The target is the mRNA interferase YafQ from Bacteroidota.

Target sequence: MYQLEQTGKFKKDIKLAKKRGLDMRLLDEVVTHLVEKGSLPQKNKPHKLTGNYKGFWECHIQSDWLLVWEQDEAIRLITLTRTGTHSDLF

Starting antibody Fv, numbered sequentially along each chain: VH: EVQLVESGGDLVKPGGSLKLSCAASGFELSKSILSWVRQTPDKRLEWVATIFALLDIEYYPDSVKGRFTISRDNAKNTLYLQMSSLKSEDSAMYYCARFTPDNLTYADYWGQGTLVTVSA VL: DIVMTQSPSSLTVTAGEKVTMSCTSSQSLFDSSYGKNSLTWYQQKPGQPPKVLIYWASTRESGVPDRFTGSGSGTDFTLTISSVQAEDLAVYYCQNYKNNKITFGGGTKLELK

Structure prediction before any mutation:
Amino acid sequence: MYQLEQTGKFKKDIKLAKKRGLDMRLLDEVVTHLVEKGSLPQKNKPHKLTGNYKGFWECHIQSDWLLVWEQDEAIRLITLTRTGTHSDLF
Amino acid sequence: EVQLVESGGDLVKPGGSLKLSCAASGFELSKSILSWVRQTPDKRLEWVATIFALLDIEYYPDSVKGRFTISRDNAKNTLYLQMSSLKSEDSAMYYCARFTPDNLTYADYWGQGTLVTVSA
Amino acid sequence: DIVMTQSPSSLTVTAGEKVTMSCTSSQSLFDSSYGKNSLTWYQQKPGQPPKVLIYWASTRESGVPDRFTGSGSGTDFTLTISSVQAEDLAVYYCQNYKNNKITFGGGTKLELK
Repeated sequence: MYQLEQTGKFKKDIKLAKKRGLDMRLLDEVVTHLVEKGSLPQKNKPHKLTGNYKGFWECHIQSDWLLVWEQDEAIRLITLTRTGTHSDLF
Repeated sequence: EVQLVESGGDLVKPGGSLKLSCAASGFELSKSILSWVRQTPDKRLEWVATIFALLDIEYYPDSVKGRFTISRDNAKNTLYLQMSSLKSEDSAMYYCARFTPDNLTYADYWGQGTLVTVSA
Repeated sequence: DIVMTQSPSSLTVTAGEKVTMSCTSSQSLFDSSYGKNSLTWYQQKPGQPPKVLIYWASTRESGVPDRFTGSGSGTDFTLTISSVQAEDLAVYYCQNYKNNKITFGGGTKLELK
């Protein structure tokens, strides 16, 4: 079980996702699994990012809906950083 | 055993405020999607509010948006509905309900309800 | 917003008869995220909260008798009780979940002669 935090930018991303009508059940399912297990199933394609996002993880909630987070195993903390389409985030 | 117990229903005057509580037991409220659903005197069911699990994302129908606020206290394992600017149309039996963690499309547990009457 | 219409508003039947009731929505209830129709049937007995019978249009909840069958897709859905029992006296509601919102039908009241 991990502790969970959200960045201010993630909170703004959520407001945009609500406005777009994205299915929040899918986000809720992914975040719950991540907090409980510290990992995600292969269908979400979790992976580490490189370059400017070195140290961050990314997964797919669905085809063009991404979640970006940091994960600190020493203190078992997950920090949700960004969510949205590829063009929103990169 | 999963249980949901509502309380705080009362008789109030139009324009008044009321806070409903739903005490949860047998599961962690912080990991569940929870809703308030009301049943009016004509037996119609009306969704009133939803709060999503870990992120506290909230949804409301237009009929109550701006007047009602869903919230939770994870330490007390309790869900709340803060109601303000109450109208006679808000008179109903108020249920809290838990959506299934596996399905997310229907409520598998409901409380017994708490009665709210708005009358001059 | 989605409008859910149930018909008939009430039924009176004899125990053992077959009962059919309908739920129609103003928009398709096909849920592309799950590949299924987001339509739930609830039973509400007098003095009790609603209790789920069927979800995803046709999947029976655990413990629900085989006489309850859900069918339909898109906008038109049916709940069938193959042989009504005395304990089936209730109001039946359909419910959808779409666009992060929940909508109920107006209910069908089942009474026994």

All structures and outcomes here come from computation, and none was measured in an experiment.

## Round 1: N103G and S38N

What happens when heavy-chain N103G in CDR-H3 joins light-chain S38N in CDR-L1, where neither original residue has a lasting contact with the target?

The pair comes out ahead in the prediction and becomes the incumbent. The G103 backbone hydrogen-bonds to target R25, which N38 only grazes. Heavy-chain K31 loses its salt bridge to target E36, and light-chain N100 stops packing on target M24. Glycine's flexibility may help the loop reach R25, though the two substitutions share the credit.

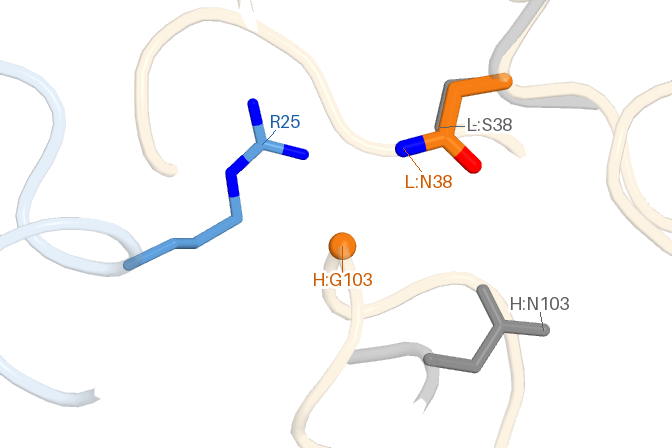
Heavy-chain N103G and light-chain S38N near target R25, with the old binder laid onto the new pose, old side chains in gray, new ones in orange and target residues in blue. The close-ups each come from a single predicted structure, whose polar contacts are dashed; only those that persist from model to model count as bonds in the text.

## Round 2: G103I

Heavy-chain G103 hydrogen-bonds to target R25 through its backbone. How does G103I compare?

Predicted binding is weaker. The hydrogen bond disappears, and I103 finds no stable contact in its place. A bulky, branched side chain probably restricts the backbone shape that glycine allows.

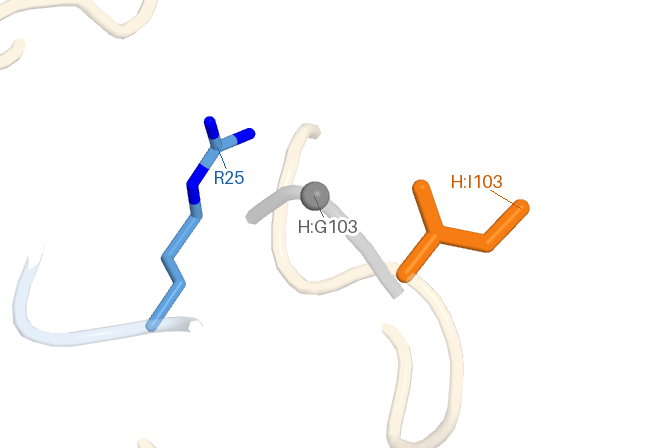
Heavy-chain G103I beside target R25.

## Round 3: L54D and L55F

In CDR-H2, heavy-chain L54 rests on target V31, T32 and V35, and L55 on target Q6, F10, L27 and V31. What do L54D and L55F do together?

They fall behind the incumbent in the prediction. D54 touches target L4 and makes a backbone hydrogen bond with Q6, but sits near the like charge of target D28. F55 packs against target F10, L27, V31 and L80. Placing an acid in a greasy patch beside another acid is a plausible cost, although F55 could also contribute.

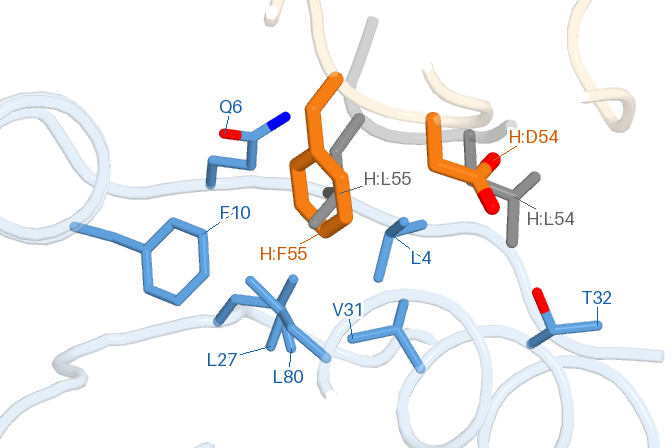
Heavy-chain L54D and L55F among target L4, Q6, F10, L27, V31, T32 and L80.

## Round 4: L54Q and Y34R

Heavy-chain L54 lies against target V31, T32 and V35, while light-chain Y34 in CDR-L1 covers target R25 and L26 and hydrogen-bonds to E29. What follows from L54Q with Y34R?

Predicted affinity is lower. Q54 keeps target V31 and T32 and adds a backbone hydrogen bond with D28. R34 forms a salt bridge with target E29 but gives up the ring's packing. The hydrogen bonds from heavy-chain G103 to target R25 and light-chain S33 to target D23 also go. The new polar contacts apparently fail to repay these losses.

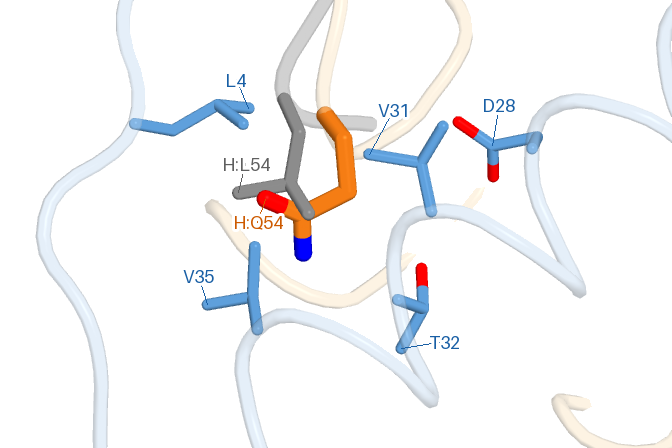
Heavy-chain L54Q with target L4, D28, V31, T32 and V35.

## Round 5: D102F

Heavy-chain D102 in CDR-H3 has no consistent partner on the target. What does D102F change?

Predicted binding is stronger, and this design becomes the incumbent. F102 packs against target E29, as light-chain Y34 now does too. Heavy-chain A53 loses its backbone hydrogen bond with target D28, and L54 leaves target V35. The ring likely helps by covering the carbon portion of E29, while also removing a negative charge from the vicinity of an acidic stretch of helix.

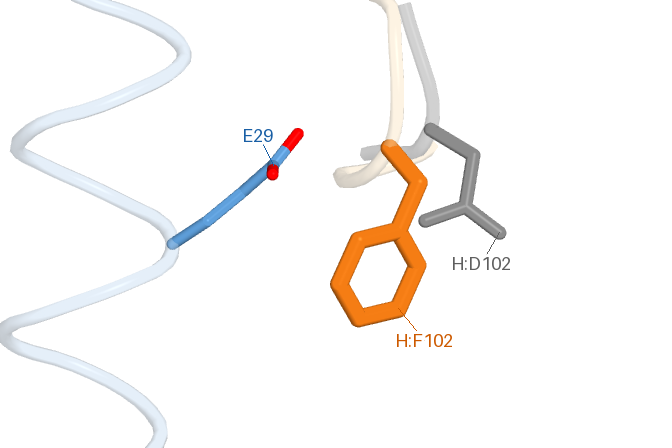
Heavy-chain D102F beside target E29.

## Round 6: L54A

In the incumbent, heavy-chain L54 contacts target L4, V31 and T32. What is the effect of L54A?

The prediction puts it behind. A54 still touches target V31 and T32, and both it and heavy-chain A53 make backbone hydrogen bonds with target D28. The contact with target L4 is gone, however, suggesting that alanine is too short to fill this hydrophobic site.

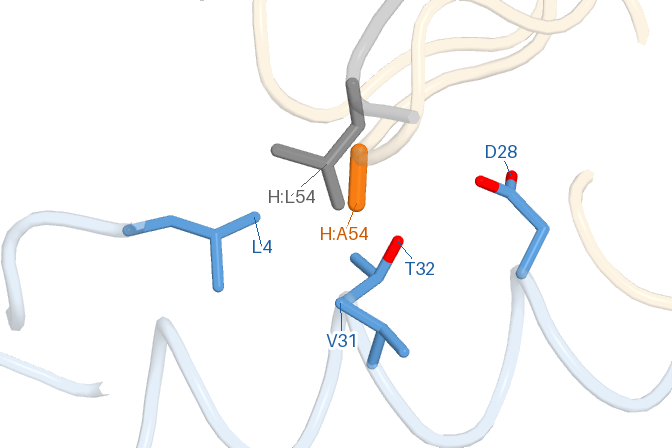
Heavy-chain L54A with target L4, D28, V31 and T32.

## Round 7: A107F and K98F

Neither heavy-chain A107 in CDR-H3 nor light-chain K98 in CDR-L3 is in regular contact with the target. How do A107F and K98F fare?

Together they give lower predicted affinity. Neither ring settles on the target. Heavy-chain G103 and L104 lose their hold on target R25, and light-chain S33 loses its hydrogen bond to target D23. The added bulk may shift neighboring loops that do make contact.

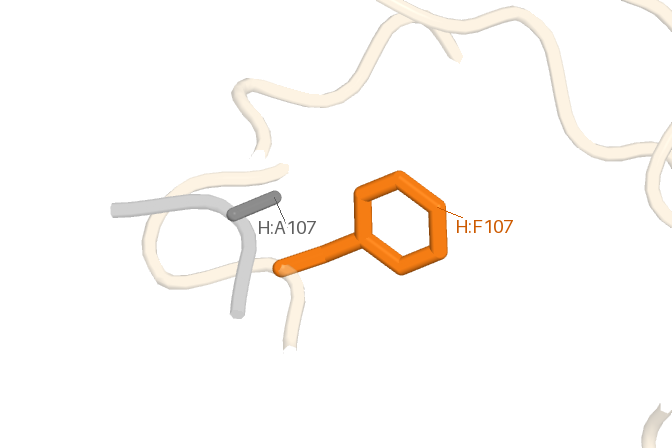
Heavy-chain A107F, with no target residue near enough to draw.

## Round 8: K31L

Heavy-chain K31 in CDR-H1 now only brushes target M1. What comes of K31L?

Predicted binding is far weaker. L31 packs on target M1, so the contacts do not explain the drop. Lysine's charge might matter near target E36, even though the incumbent lacks that salt bridge.

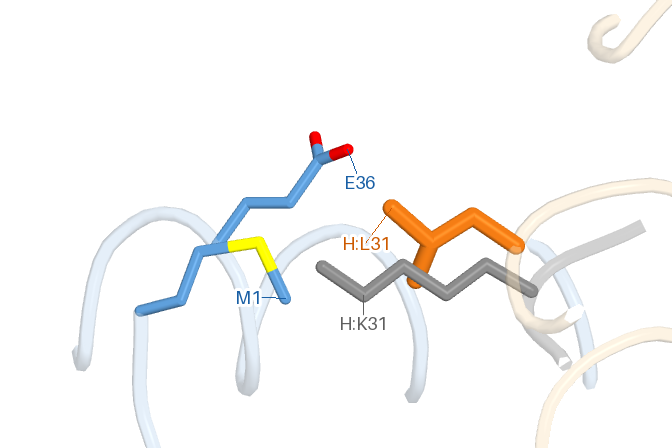
Heavy-chain K31L near target M1 and E36.

## Round 9: Y34E

Light-chain Y34 lies across target R25, L26 and E29 and hydrogen-bonds to E29. Where does Y34E leave the design?

It comes out far behind in the prediction. E34 loses all of these interactions and brings a negative charge close to target E29. Heavy-chain L104 also leaves target R25, though T105 gains contact there. Lost aromatic packing and charge repulsion probably compound each other.

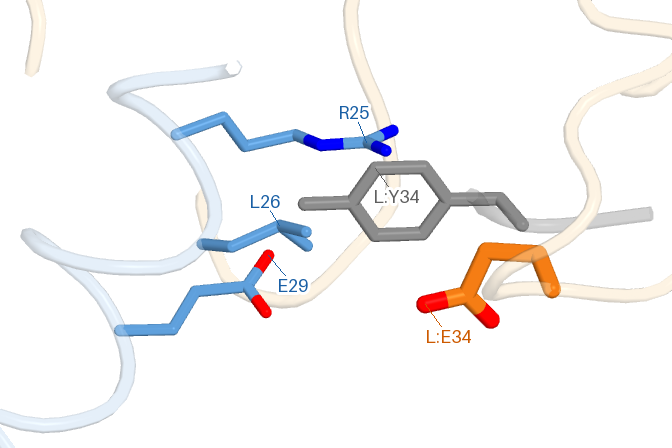
Light-chain Y34E with target R25, L26 and E29.

## Round 10: L54Q

What does heavy-chain L54Q do alone, replacing the leucine that sits on target L4, V31 and T32?

Predicted affinity is lower than the incumbent's. Like alanine, glutamine retains target V31 and T32, gains a backbone hydrogen bond with D28 and loses L4. Heavy-chain L55 also slips off target V31. Since a longer polar residue falls short too, the site seems to favor hydrophobic character as well as size.

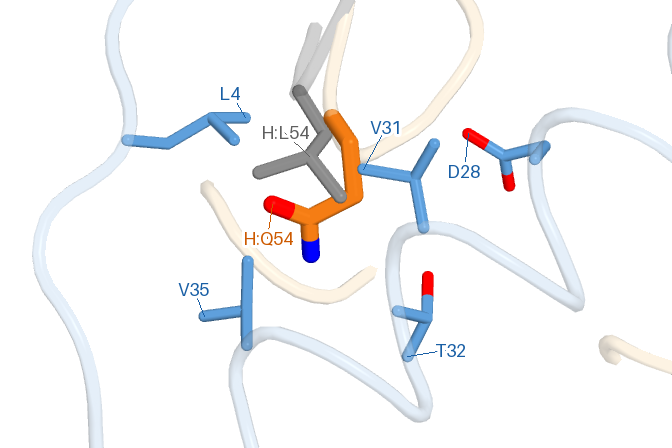
Heavy-chain L54Q among target L4, D28, V31, T32 and V35.

## Round 11: K31L and L54A

Heavy-chain K31 skims target M1, and L54 packs against target L4, V31 and T32. How do K31L and L54A behave in combination?

Predicted binding is weaker, though the drop is smaller than for K31L alone. L31 now reaches target M1, T32 and E36, while A54 again misses target L4. New backbone hydrogen bonds link heavy-chain A53, A54 and L55 to target D28, and G103 to target E29. Alanine may leave room for the loops to resettle, softening the cost of L31.

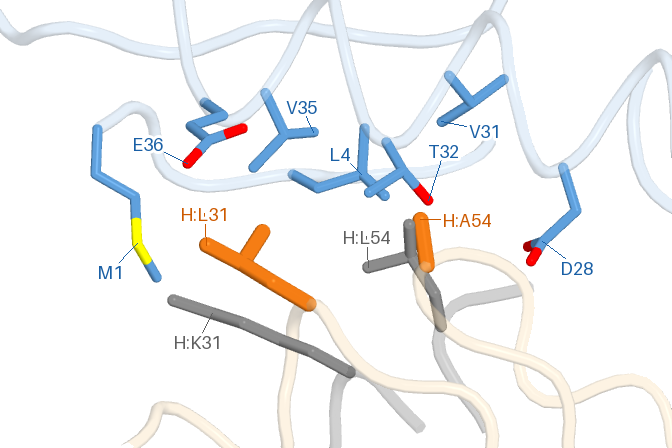
Heavy-chain K31L and L54A with target M1, L4, D28, V31, T32, V35 and E36.

## Round 12: I33V and E61Y

Heavy-chain I33 in CDR-H1 lightly touches target D28, and light-chain E61 in CDR-L2 has no settled contact. What results from I33V with E61Y?

The incumbent stays ahead in the prediction. V33 still only grazes target D28, and Y61 finds no partner. The contacts offer no clear explanation, nor any way to assign the loss to either substitution.

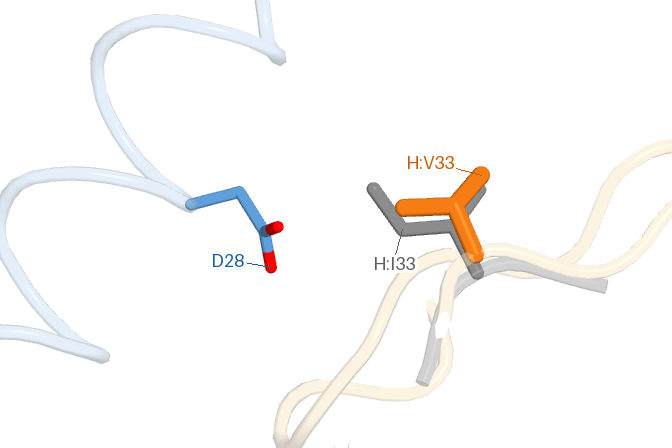
Heavy-chain I33V beside target D28.

## Round 13: F102Y and Y34F

Heavy-chain F102 packs on target E29, while light-chain Y34 packs on target R25, L26 and E29 and hydrogen-bonds to E29. What if F102Y and Y34F exchange the ring types?

Predicted affinity goes down. Y102 makes only glancing contact with target E29, and F34 keeps target R25 and L26 but loses E29 entirely. The hydroxyl seems better placed on the light-chain ring, although either substitution could account for the result.

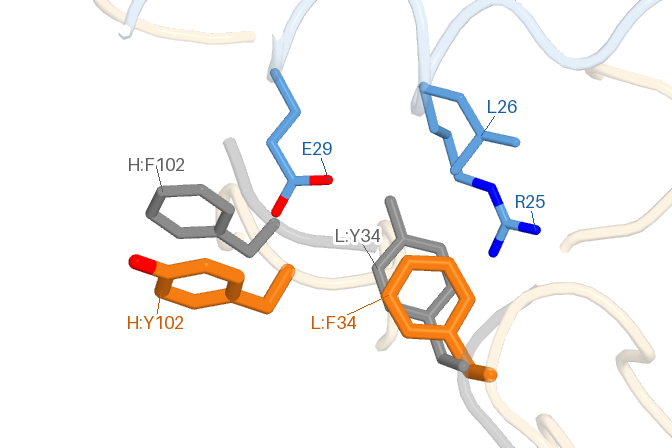
Heavy-chain F102Y and light-chain Y34F with target R25, L26 and E29.

## Round 14: D31E

Light-chain D31 in CDR-L1 forms a salt bridge with target R25 while lying near the like-charged target D23. What difference does D31E make?

Predicted binding is essentially unchanged, and the incumbent stays. E31 preserves both the salt bridge and the proximity to target D23. Light-chain S33 loses its hydrogen bond to D23, while heavy-chain G103 gains a backbone one to target E29. Either acid appears able to serve here.

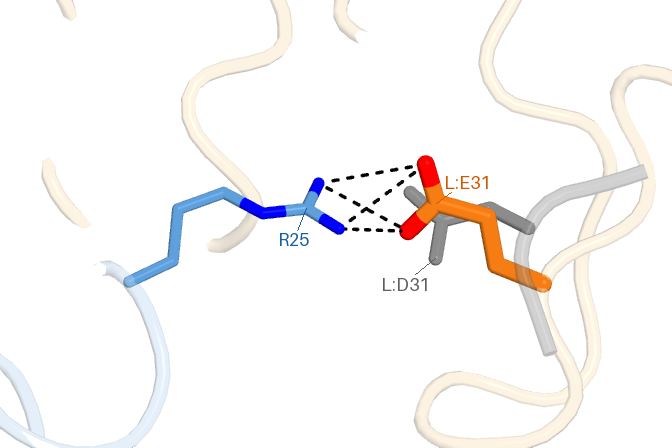
Light-chain D31E beside target R25.

## Round 15: D31E and Y34E

Light-chain D31 pairs with target R25, and Y34 contacts target R25, L26 and E29. What happens with both D31E and Y34E?

Predicted affinity is much lower. E31 keeps the salt bridge, but E34 has no lasting contact, and light-chain S33 lets go of target D23 and L26. The single substitutions point to Y34E as the likely cause. With no close charge clash this time, losing the tyrosine looks costly in itself.

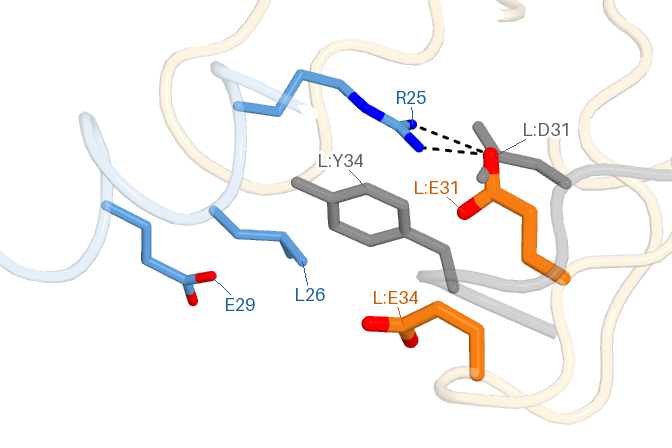
Light-chain D31E and Y34E with target R25, L26 and E29.

## What the target wants

The best design is the incumbent from round 5, carrying heavy-chain D102F and N103G and light-chain S38N. It comes out ahead of the starting antibody in the prediction, with a confidently modelled interface.

Final sequence: VH: EVQLVESGGDLVKPGGSLKLSCAASGFELSKSILSWVRQTPDKRLEWVATIFALLDIEYYPDSVKGRFTISRDNAKNTLYLQMSSLKSEDSAMYYCARFTPFGLTYADYWGQGTLVTVSA VL: DIVMTQSPSSLTVTAGEKVTMSCTSSQSLFDSSYGKNNLTWYQQKPGQPPKVLIYWASTRESGVPDRFTGSGSGTDFTLTISSVQAEDLAVYYCQNYKNNKITFGGGTKLELK

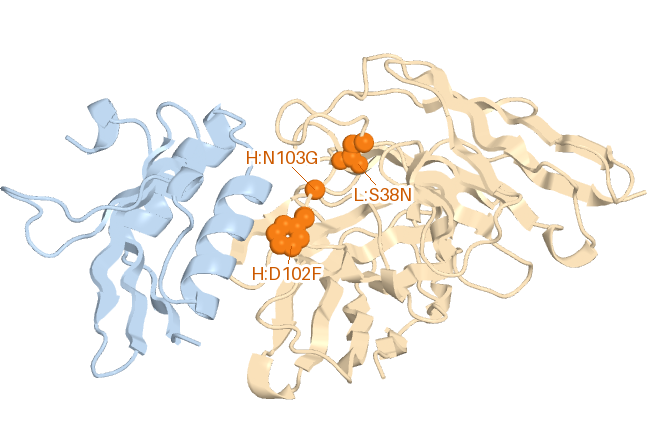
The whole final complex, with the target in pale blue, the binder in pale orange and side chains that differ from the start as orange spheres.

The modelled interface centers on the target helix from M24 to T32. The predictions favor hydrophobic CDR-H2 side chains along it, especially heavy-chain L54 against target L4, V31 and T32. Heavy-chain L55 covers target L27, D28 and V31, and heavy-chain F52, I57 and Y59 gather around target M24, though these last three were never varied.

At target R25, the predictions favor the backbone of heavy-chain G103 and an acid, D or E, at light-chain position 31, with heavy-chain L104 and light-chain Y97 packing alongside. At target E29, they favor aromatic cover from heavy-chain F102 and light-chain Y34, whose hydroxyl adds a hydrogen bond.

On this evidence, avoid an acid at light-chain 34, a small or polar residue at heavy-chain 54, branched bulk at heavy-chain 103 and leucine in place of heavy-chain K31. Rings added at positions away from the target bring no predicted gain, and extra hydrogen bonds do not make up for lost hydrophobic packing.